# A minibinder against a RelE/StbE family toxin

The target is an addiction module toxin of the RelE/StbE family, from Bifidobacteriaceae. Its binding site is an exposed strand near the N terminus, together with the neighboring helices, and the binder is a 69-residue miniprotein.

Target sequence: MSSFNILVTQDAENDLKNIRDYIASNISKKTSVRIINLIKSSIERLSLFPQFAPVVKYEPWNSLGVRRIVVKNFLVYYRVVLEENTVYILKVTYGKRNQQTVLEQIDLLD

Starting binder: SVEARKQAYLAEIKRVAERFAKAKGLTAVMDKKEHSYRFYPPGEKKPAYHVKLLAFLGQFSYILMPDFN

Here is the predicted structure of the unmutated complex.
């Protein structure tokens, strides 16, 4: 049994940059660095047992075989490609806790 | 041994770094402290990406991701 390599896609890279910039501008650079590091650490842990998180139940993610983890108020979407022994990080989105509105806003993730 | 496996995986990371740098037109520079490579766009002093070793439970992998700063 081996651990998985992790690749961050261009879309996820752009998402992370947007999160960094938003938090830095609206809260602080110190908070932005802290949040980005938490997300990075959580992504790194996907090298172990990434398939224990279920495929998400909502389209378009379900049809694509996309899995999800939660890091603070953020959702990290990824896909496991077994033949490459690699996890691809696909999207990072903000999810709010008050948040039957988050469920209503699944279309915004499209 | 564990050390032999680590060195073999570091060699794999070097190969990955060389391919990534070539594909993206970047300069790869080894970071001795982190067992990693940082990737610099032409003429820039800050890296745009890095690849580093991950070691969990005696198993090795790598992560290739953007740098933020």
């Amino acid at each position: 049994m081996s651990s998985f390599n992790i690749l961050v896609t261009q879309d996820a890279e752009n998402d992370l940059k947007n999160i960094r910039d938003y938090i830095a501008s609206n809260i602080s650079k110190k908070t932005s660095v802290r949040i980005i590091n938490l997300i990075k650490s959580s992504i790194e842990r996907l090298s172990l047992f990434p398939q224990f998180a279920p495929v998400v139940k909502y389209e378009p993610w379900n049809s694509l075989g996309v899995r999800r983890i939660v890091v603070k108020n953020f959702l990290v979407y990824y896909r496991v490609v077994l033949e490459e022994n690699t996890v691809y990080i696909l999207k990072v989105t903000y999810g709010k806790r008050n948040q039957q509105t988050v469920l209503e806003q699944i279309d915004l993730l499209d | 041994s564990v050390e032999a496996r680590k060195q073999a995986y570091l060699a794999e990371i070097k190969r990955v770094a060389e391919r990534f740098a070539k594909a993206k037109g970047l300069t790869a520079v080894m970071d001795k402290k982190e067992h990693s490579y940082r990737f610099y766009p032409p003429g820039e002093k800050k890296p745009a990406y890095h690849v580093k070793l991950l070691a969990f439970l005696g198993q090795f992998s790598y992560i290739l991701m953007p740098d933020f700063n």

All structures and binding outcomes here are computed predictions, and none is measured.

In the starting complex, the binder's fourth strand pairs with the target strand, N5 to V8. Binder Y49, P66 and F68 meet the target helix carrying E13 and L16, while binder K52, L54 and F56 face the one carrying E44 and L48. Each variant is compared with the parent sequence, the best design up to that point, and all mutations are in the binder.

## The paired strands and their surroundings

L64A/F68Y is predicted to bind far worse, and the model cannot place it reliably. In the parent, binder L64 makes backbone hydrogen bonds with target I6 and V8 and rests on L7, while binder F68 lies against target L16, K17, R20 and I36. Alanine removes nonpolar surface and tyrosine adds a hydroxyl to a largely greasy patch, so either could be responsible.

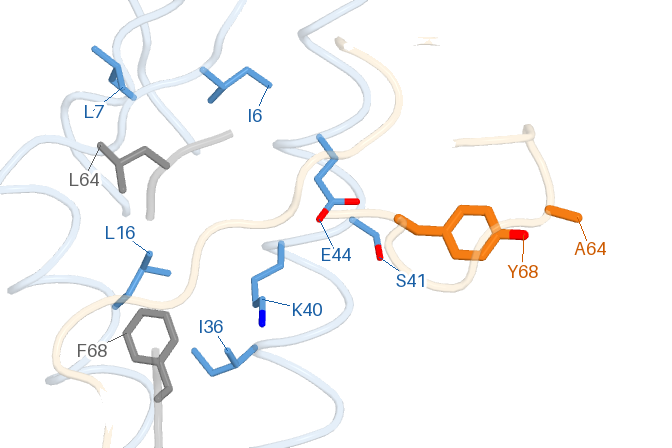
L64A/F68Y overlaid on the parent's pose near target I6, L7, L16 and I36, with old side chains gray, new ones orange and target residues blue. In every panel, a dashed line is a polar contact in that particular model; the description keeps to bonds found in a majority of the models.

H50Q leaves predicted binding about the same. The histidine, on the third strand, only grazes target K40, and glutamine makes no lasting contact, so there seems little to lose here. The parent keeps H50.

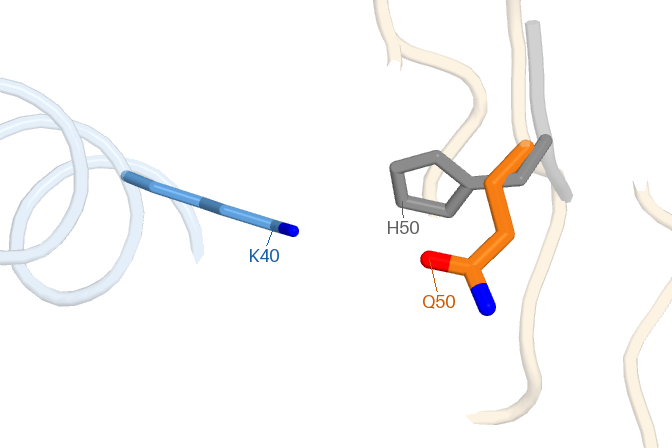
H50Q beside target K40.

L57K is likewise neutral in the calculation and is not kept. The loop leucine leans on target L48. Lysine gives that up, and binder F56 comes away from target E44, which suggests that these contacts are dispensable.

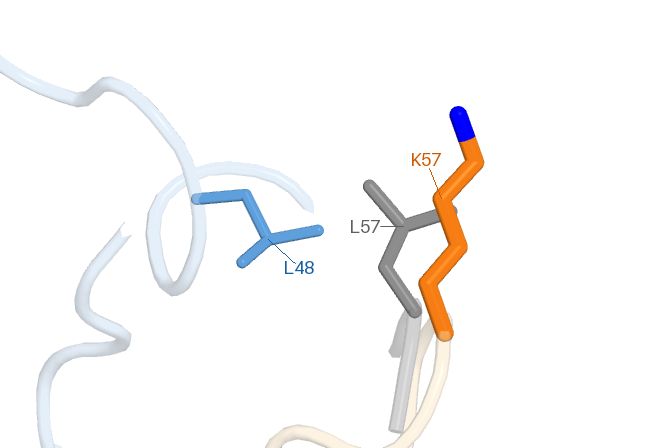
L57K with target L48.

Y9M is expected to help, and it joins the parent sequence. This position in the binder's first helix only brushes target N5 with either side chain, while binder F56 and L57 lose contact with target E44 and L48, respectively. The contacts do not explain the gain.

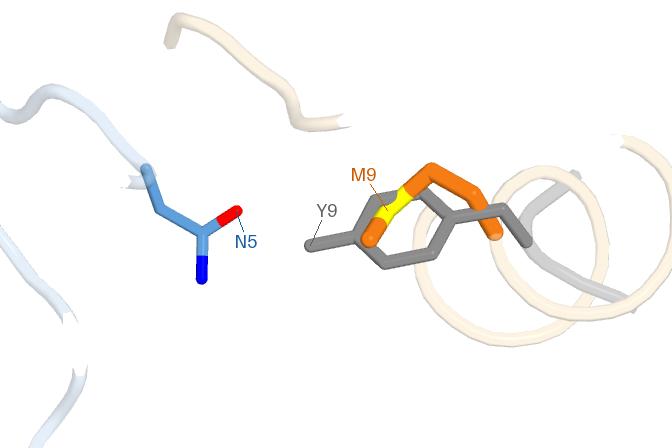
Y9M near target N5.

Y62S/L64I is strongly disfavored by the calculation, which finds no dependable binding mode. In the parent, binder Y62 hydrogen-bonds through its backbone to target N5 and I6 and packs against N5, and binder L64 continues the pairing beside target L7. Losing the ring or branching at the beta carbon could disturb this packing, but the pair cannot tell us which.

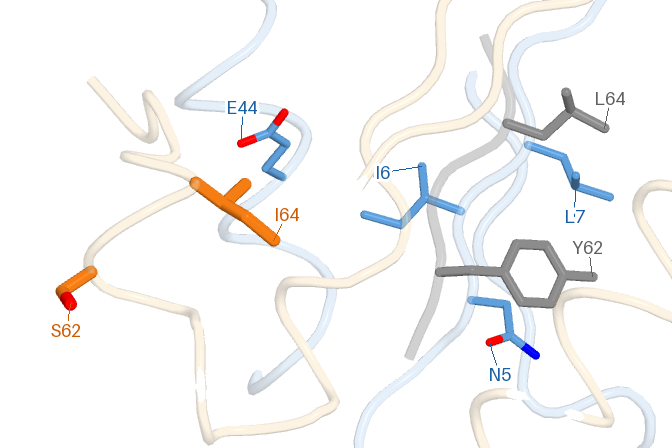
Y62S/L64I on the parent's pose, with target N5, I6, L7 and E44.

With L64N alone, the design is much less likely to bind, by the model, and its placement becomes uncertain. Asparagine is close to leucine in size and could in principle make the same backbone bonds. The likely problem is a polar amide against target L7, perhaps compounded by asparagine's low strand propensity.

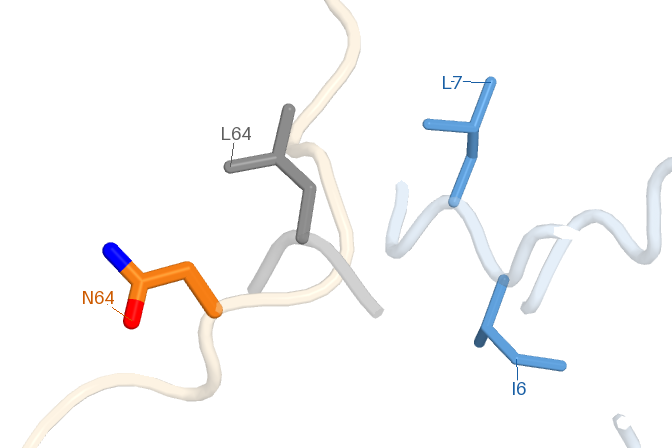
L64N opposite target I6 and L7.

## The helices beside the target strand

P66N is a poorer predicted binder. Proline ends the fourth strand against target V8 and E13. Asparagine stays on E13 and adds a backbone hydrogen bond to it, but leaves V8, and binder Y49 loses its hold on target E13. New packing by binder L54, F56 and L57 apparently does not compensate.

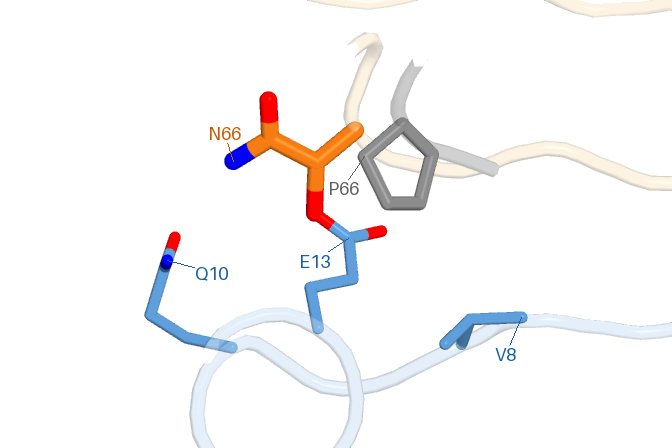
P66N among target V8, Q10 and E13.

Y62S/F68W is expected to hurt badly, and no convincing complex emerges. It removes the ring beside target N5 and enlarges the one against target L16, K17 and I36. Both variants containing Y62S fare very poorly, which casts suspicion on serine without clearing tryptophan.

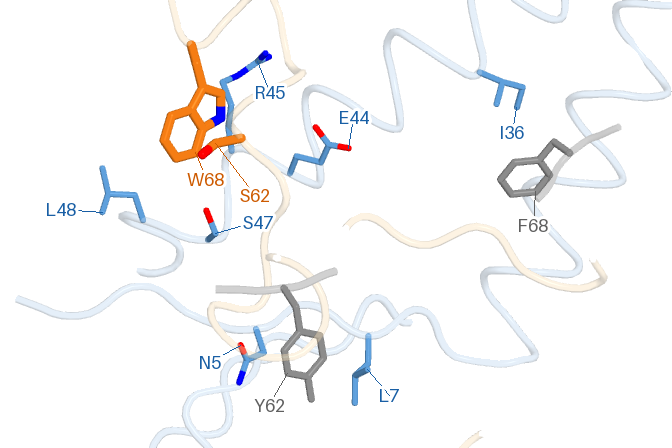
Y62S/F68W superposed on the parent's pose, with target residues including N5, L7 and I36.

The calculation heavily disfavors Y49D/M65D and cannot settle on a pose. In the parent, Y49 on the third strand hydrogen-bonds to target E13 and packs against it, while binder M65 lies on target V8 and K40. One aspartate would face a like charge and the other would replace nonpolar packing, both plausible costs.

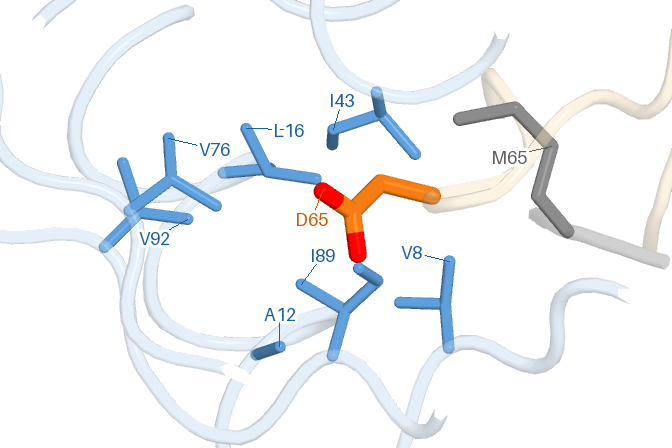
M65D, from Y49D/M65D, laid onto the parent's pose near target V8, A12, L16 and I43.

Y49Q by itself is predicted to bind much worse, again with no reliable placement. Glutamine is uncharged and could still donate a hydrogen bond to target E13, so that ability seems insufficient. Tyrosine's reach and flat packing surface probably matter too.

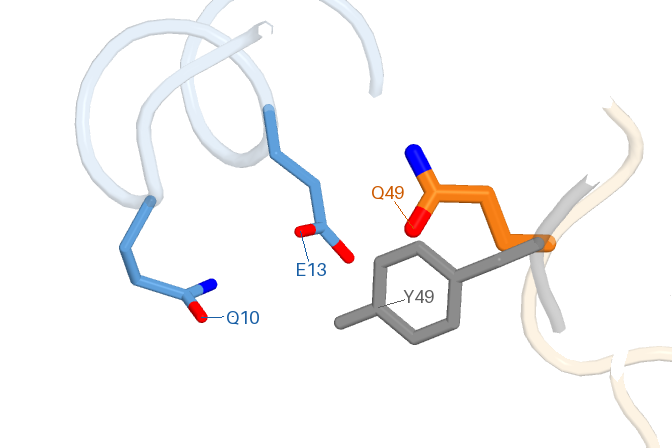
Y49Q on the parent's pose, beside target Q10 and E13.

Y49K/L54M makes a far poorer predicted binder, with no well-defined complex. Lysine might have paired with target E13, and methionine might have replaced leucine's packing on target E44. The result fits a need for the ring at binder position 49, although L54M may contribute.

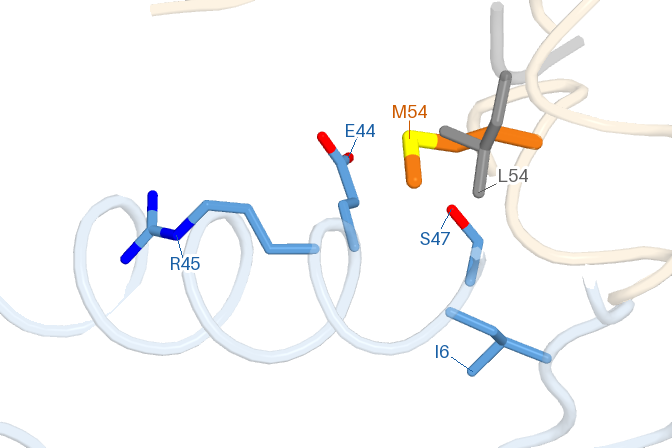
L54M, from Y49K/L54M, overlaid on the parent's pose with target I6, E44, R45 and S47.

L54F/L64F is expected to hurt. Binder F64 preserves the strand pairing and the contact with target L7, while binder F54 trades target E44 for S3, S47 and L48. Binder S61, I63 and M65 also gain contacts. The rings can evidently be accommodated, and the contacts offer no clear reason for the decline.

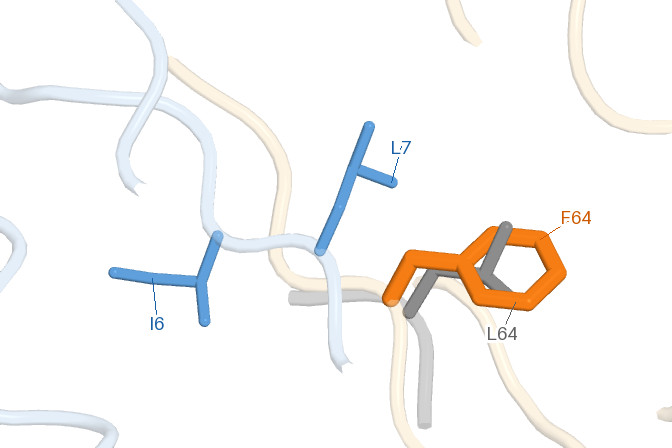
L64F, from L54F/L64F, against target I6 and L7.

By the model, M9R/L54V is far less likely to bind, and its pose is unresolved. Arginine puts a charge at a helix position that scarcely reaches target N5, and valine shortens the side chain that met target E44. Their effects cannot be separated.

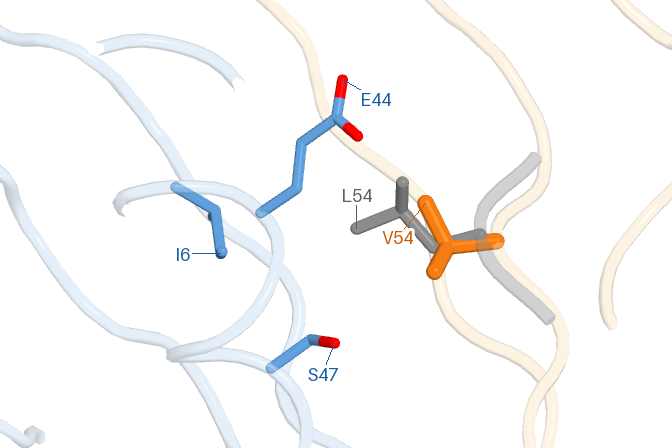
L54V, from M9R/L54V, with target I6, E44 and S47.

## The two ends of the interface

F68L is predicted to bind far better and is carried forward. Leucine keeps this loop's packing on target L16, K17 and I36 and adds a backbone hydrogen bond to target R20. A smaller aliphatic side chain may let the loop sit more comfortably against the helices.

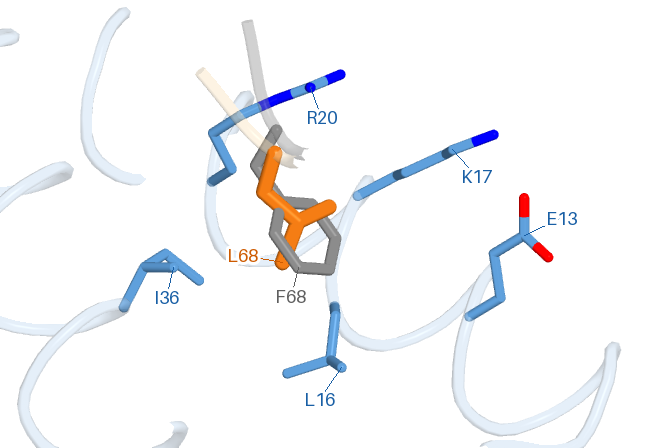
F68L among target E13, L16, K17, R20 and I36.

M30E/F56A is favored by the calculation, and both mutations enter the parent sequence. Position 30, on the binder's first strand, has no persistent target contact before or after. Alanine at 56 still touches target L48, and binder L57 returns to that residue. Trimming the ring may make room for the loop, but an indirect effect of the glutamate is also possible.

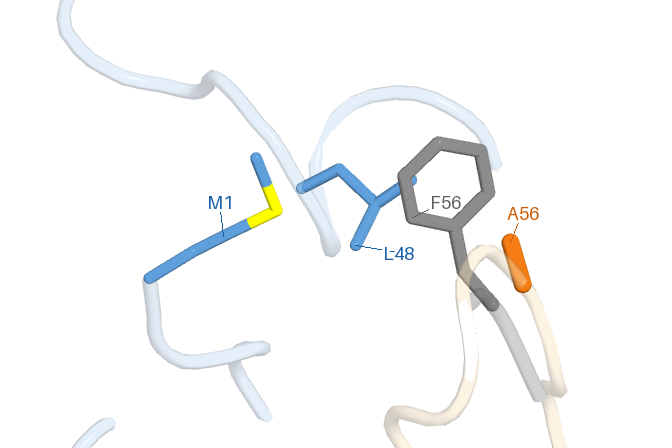
F56A, from M30E/F56A, near target M1 and L48.

## The middle of the binder's fourth strand

I63L/L64V is a much poorer predicted binder. The backbone bonds to target I6 and V8 survive, as does packing on I6 and L7, and binder L63 also reaches target E44. No lost contact accounts for the drop. Side-chain shape may matter at either position.

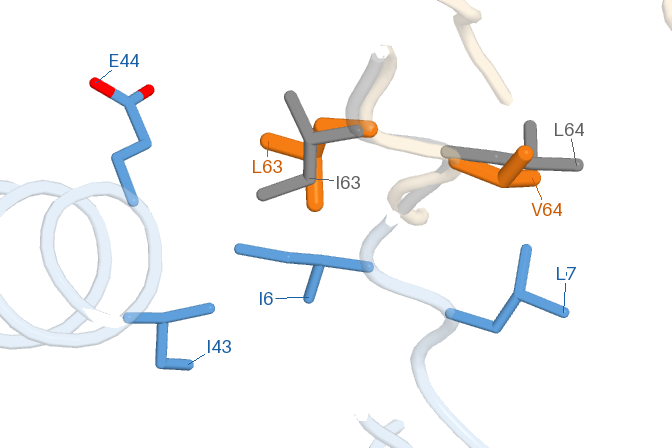
I63L/L64V with target I6, L7, I43 and E44.

The calculation strongly disfavors Y62L. Leucine retains the backbone bonds and the packing on target N5, but neighboring binder S61 stops packing against target S3, F4 and N5. Farther along, binder M65 gains target I43, and binder P66 and D67 gain backbone bonds to target K40. The tyrosine may help seat the beginning of the strand.

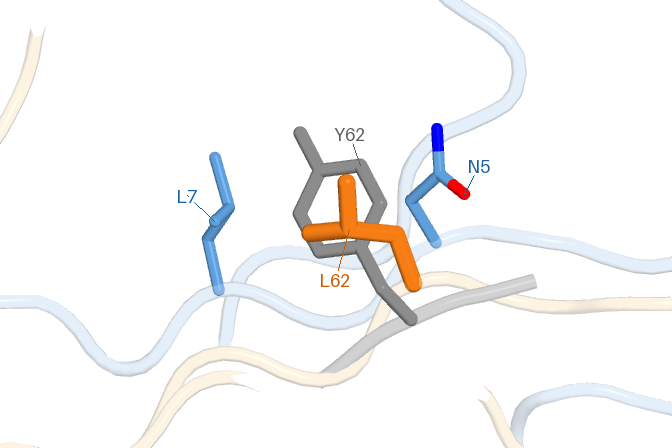
Y62L beside target N5 and L7.

S61M is expected to hurt severely. Serine fits against target S3, F4 and N5 and hydrogen-bonds to the backbone of F4. Methionine reaches target S47 and L48 but gives up that bond and the N5 contact, and binder F60 loses its backbone bond to target S3. A small hydroxyl seems to suit this spot better than nonpolar bulk.

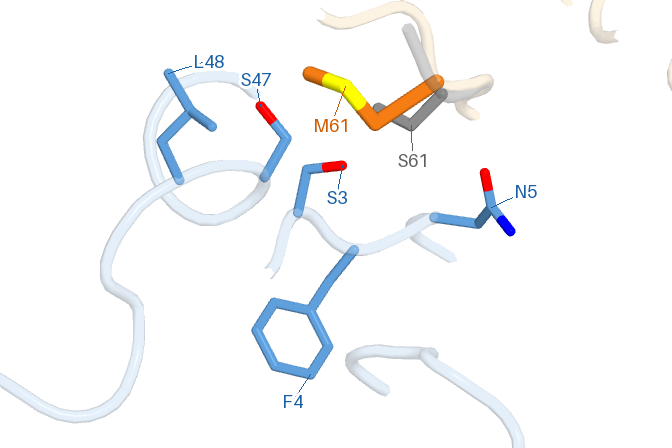
S61M among target S3, F4, N5, S47 and L48.

Y62N is predicted to bind far worse, and the model cannot position it with confidence. An amide could in principle hydrogen-bond to target N5, but it lacks tyrosine's broad face. Together with Y62L, this suggests that neither polarity nor hydrophobicity alone replaces the aromatic side chain.

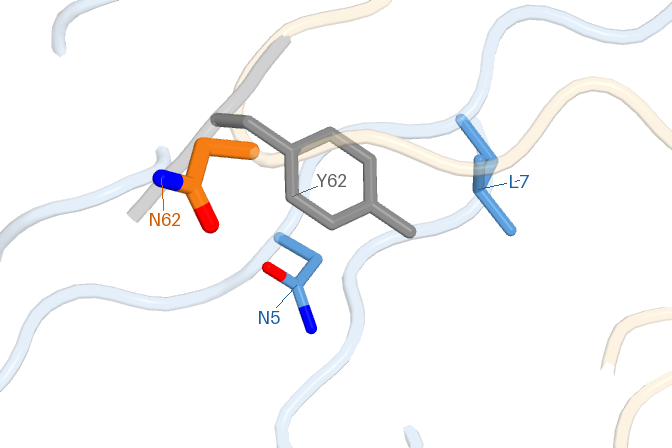
Y62N with target N5 and L7.

## The whole interface

The best design overall is Y9M/M30E/F56A/F68L. It has a confidently modelled interface and is predicted to bind far better than the start.

Final binder: SVEARKQAMLAEIKRVAERFAKAKGLTAVEDKKEHSYRFYPPGEKKPAYHVKLLAALGQFSYILMPDLN

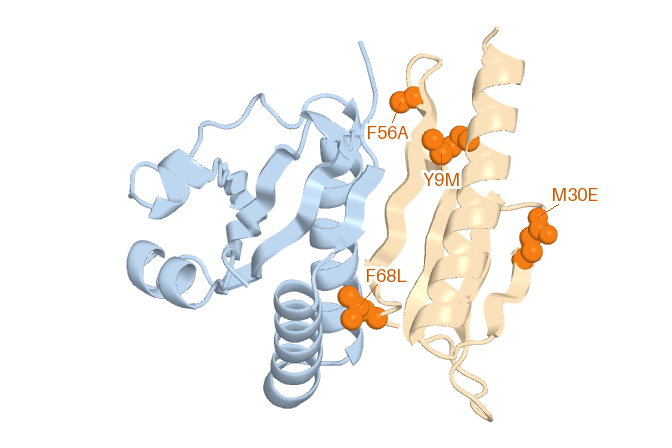
The final complex, with the target pale blue, the binder pale orange and side chains that differ from the start as orange spheres.

The predictions favor a binder that pairs a strand with target N5 to V8 and supports that pairing with well-fitted side chains. On the binder, that means a small hydrogen-bonding serine at 61, tyrosine at 62 beside target N5, and leucine at 64 against target L7. Around target E13, they favor tyrosine at binder position 49 and proline at 66. Binder L54, I63 and M65 supply further packing, though they are only mutated in pairs, and the salt bridge from binder K52 to target E44 is untested.

The ends allow more freedom. Leucine is strongly preferred to phenylalanine at binder position 68, against target L16, K17 and I36. Methionine is favored over tyrosine at 9 for reasons the contacts do not reveal, and alanine at 56 is favored in combination with glutamate at 30. The calculations argue against removing the rings at 49 and 62, putting a polar side chain at 64, or adding bulk at 61, even when the change brings new contacts with the target.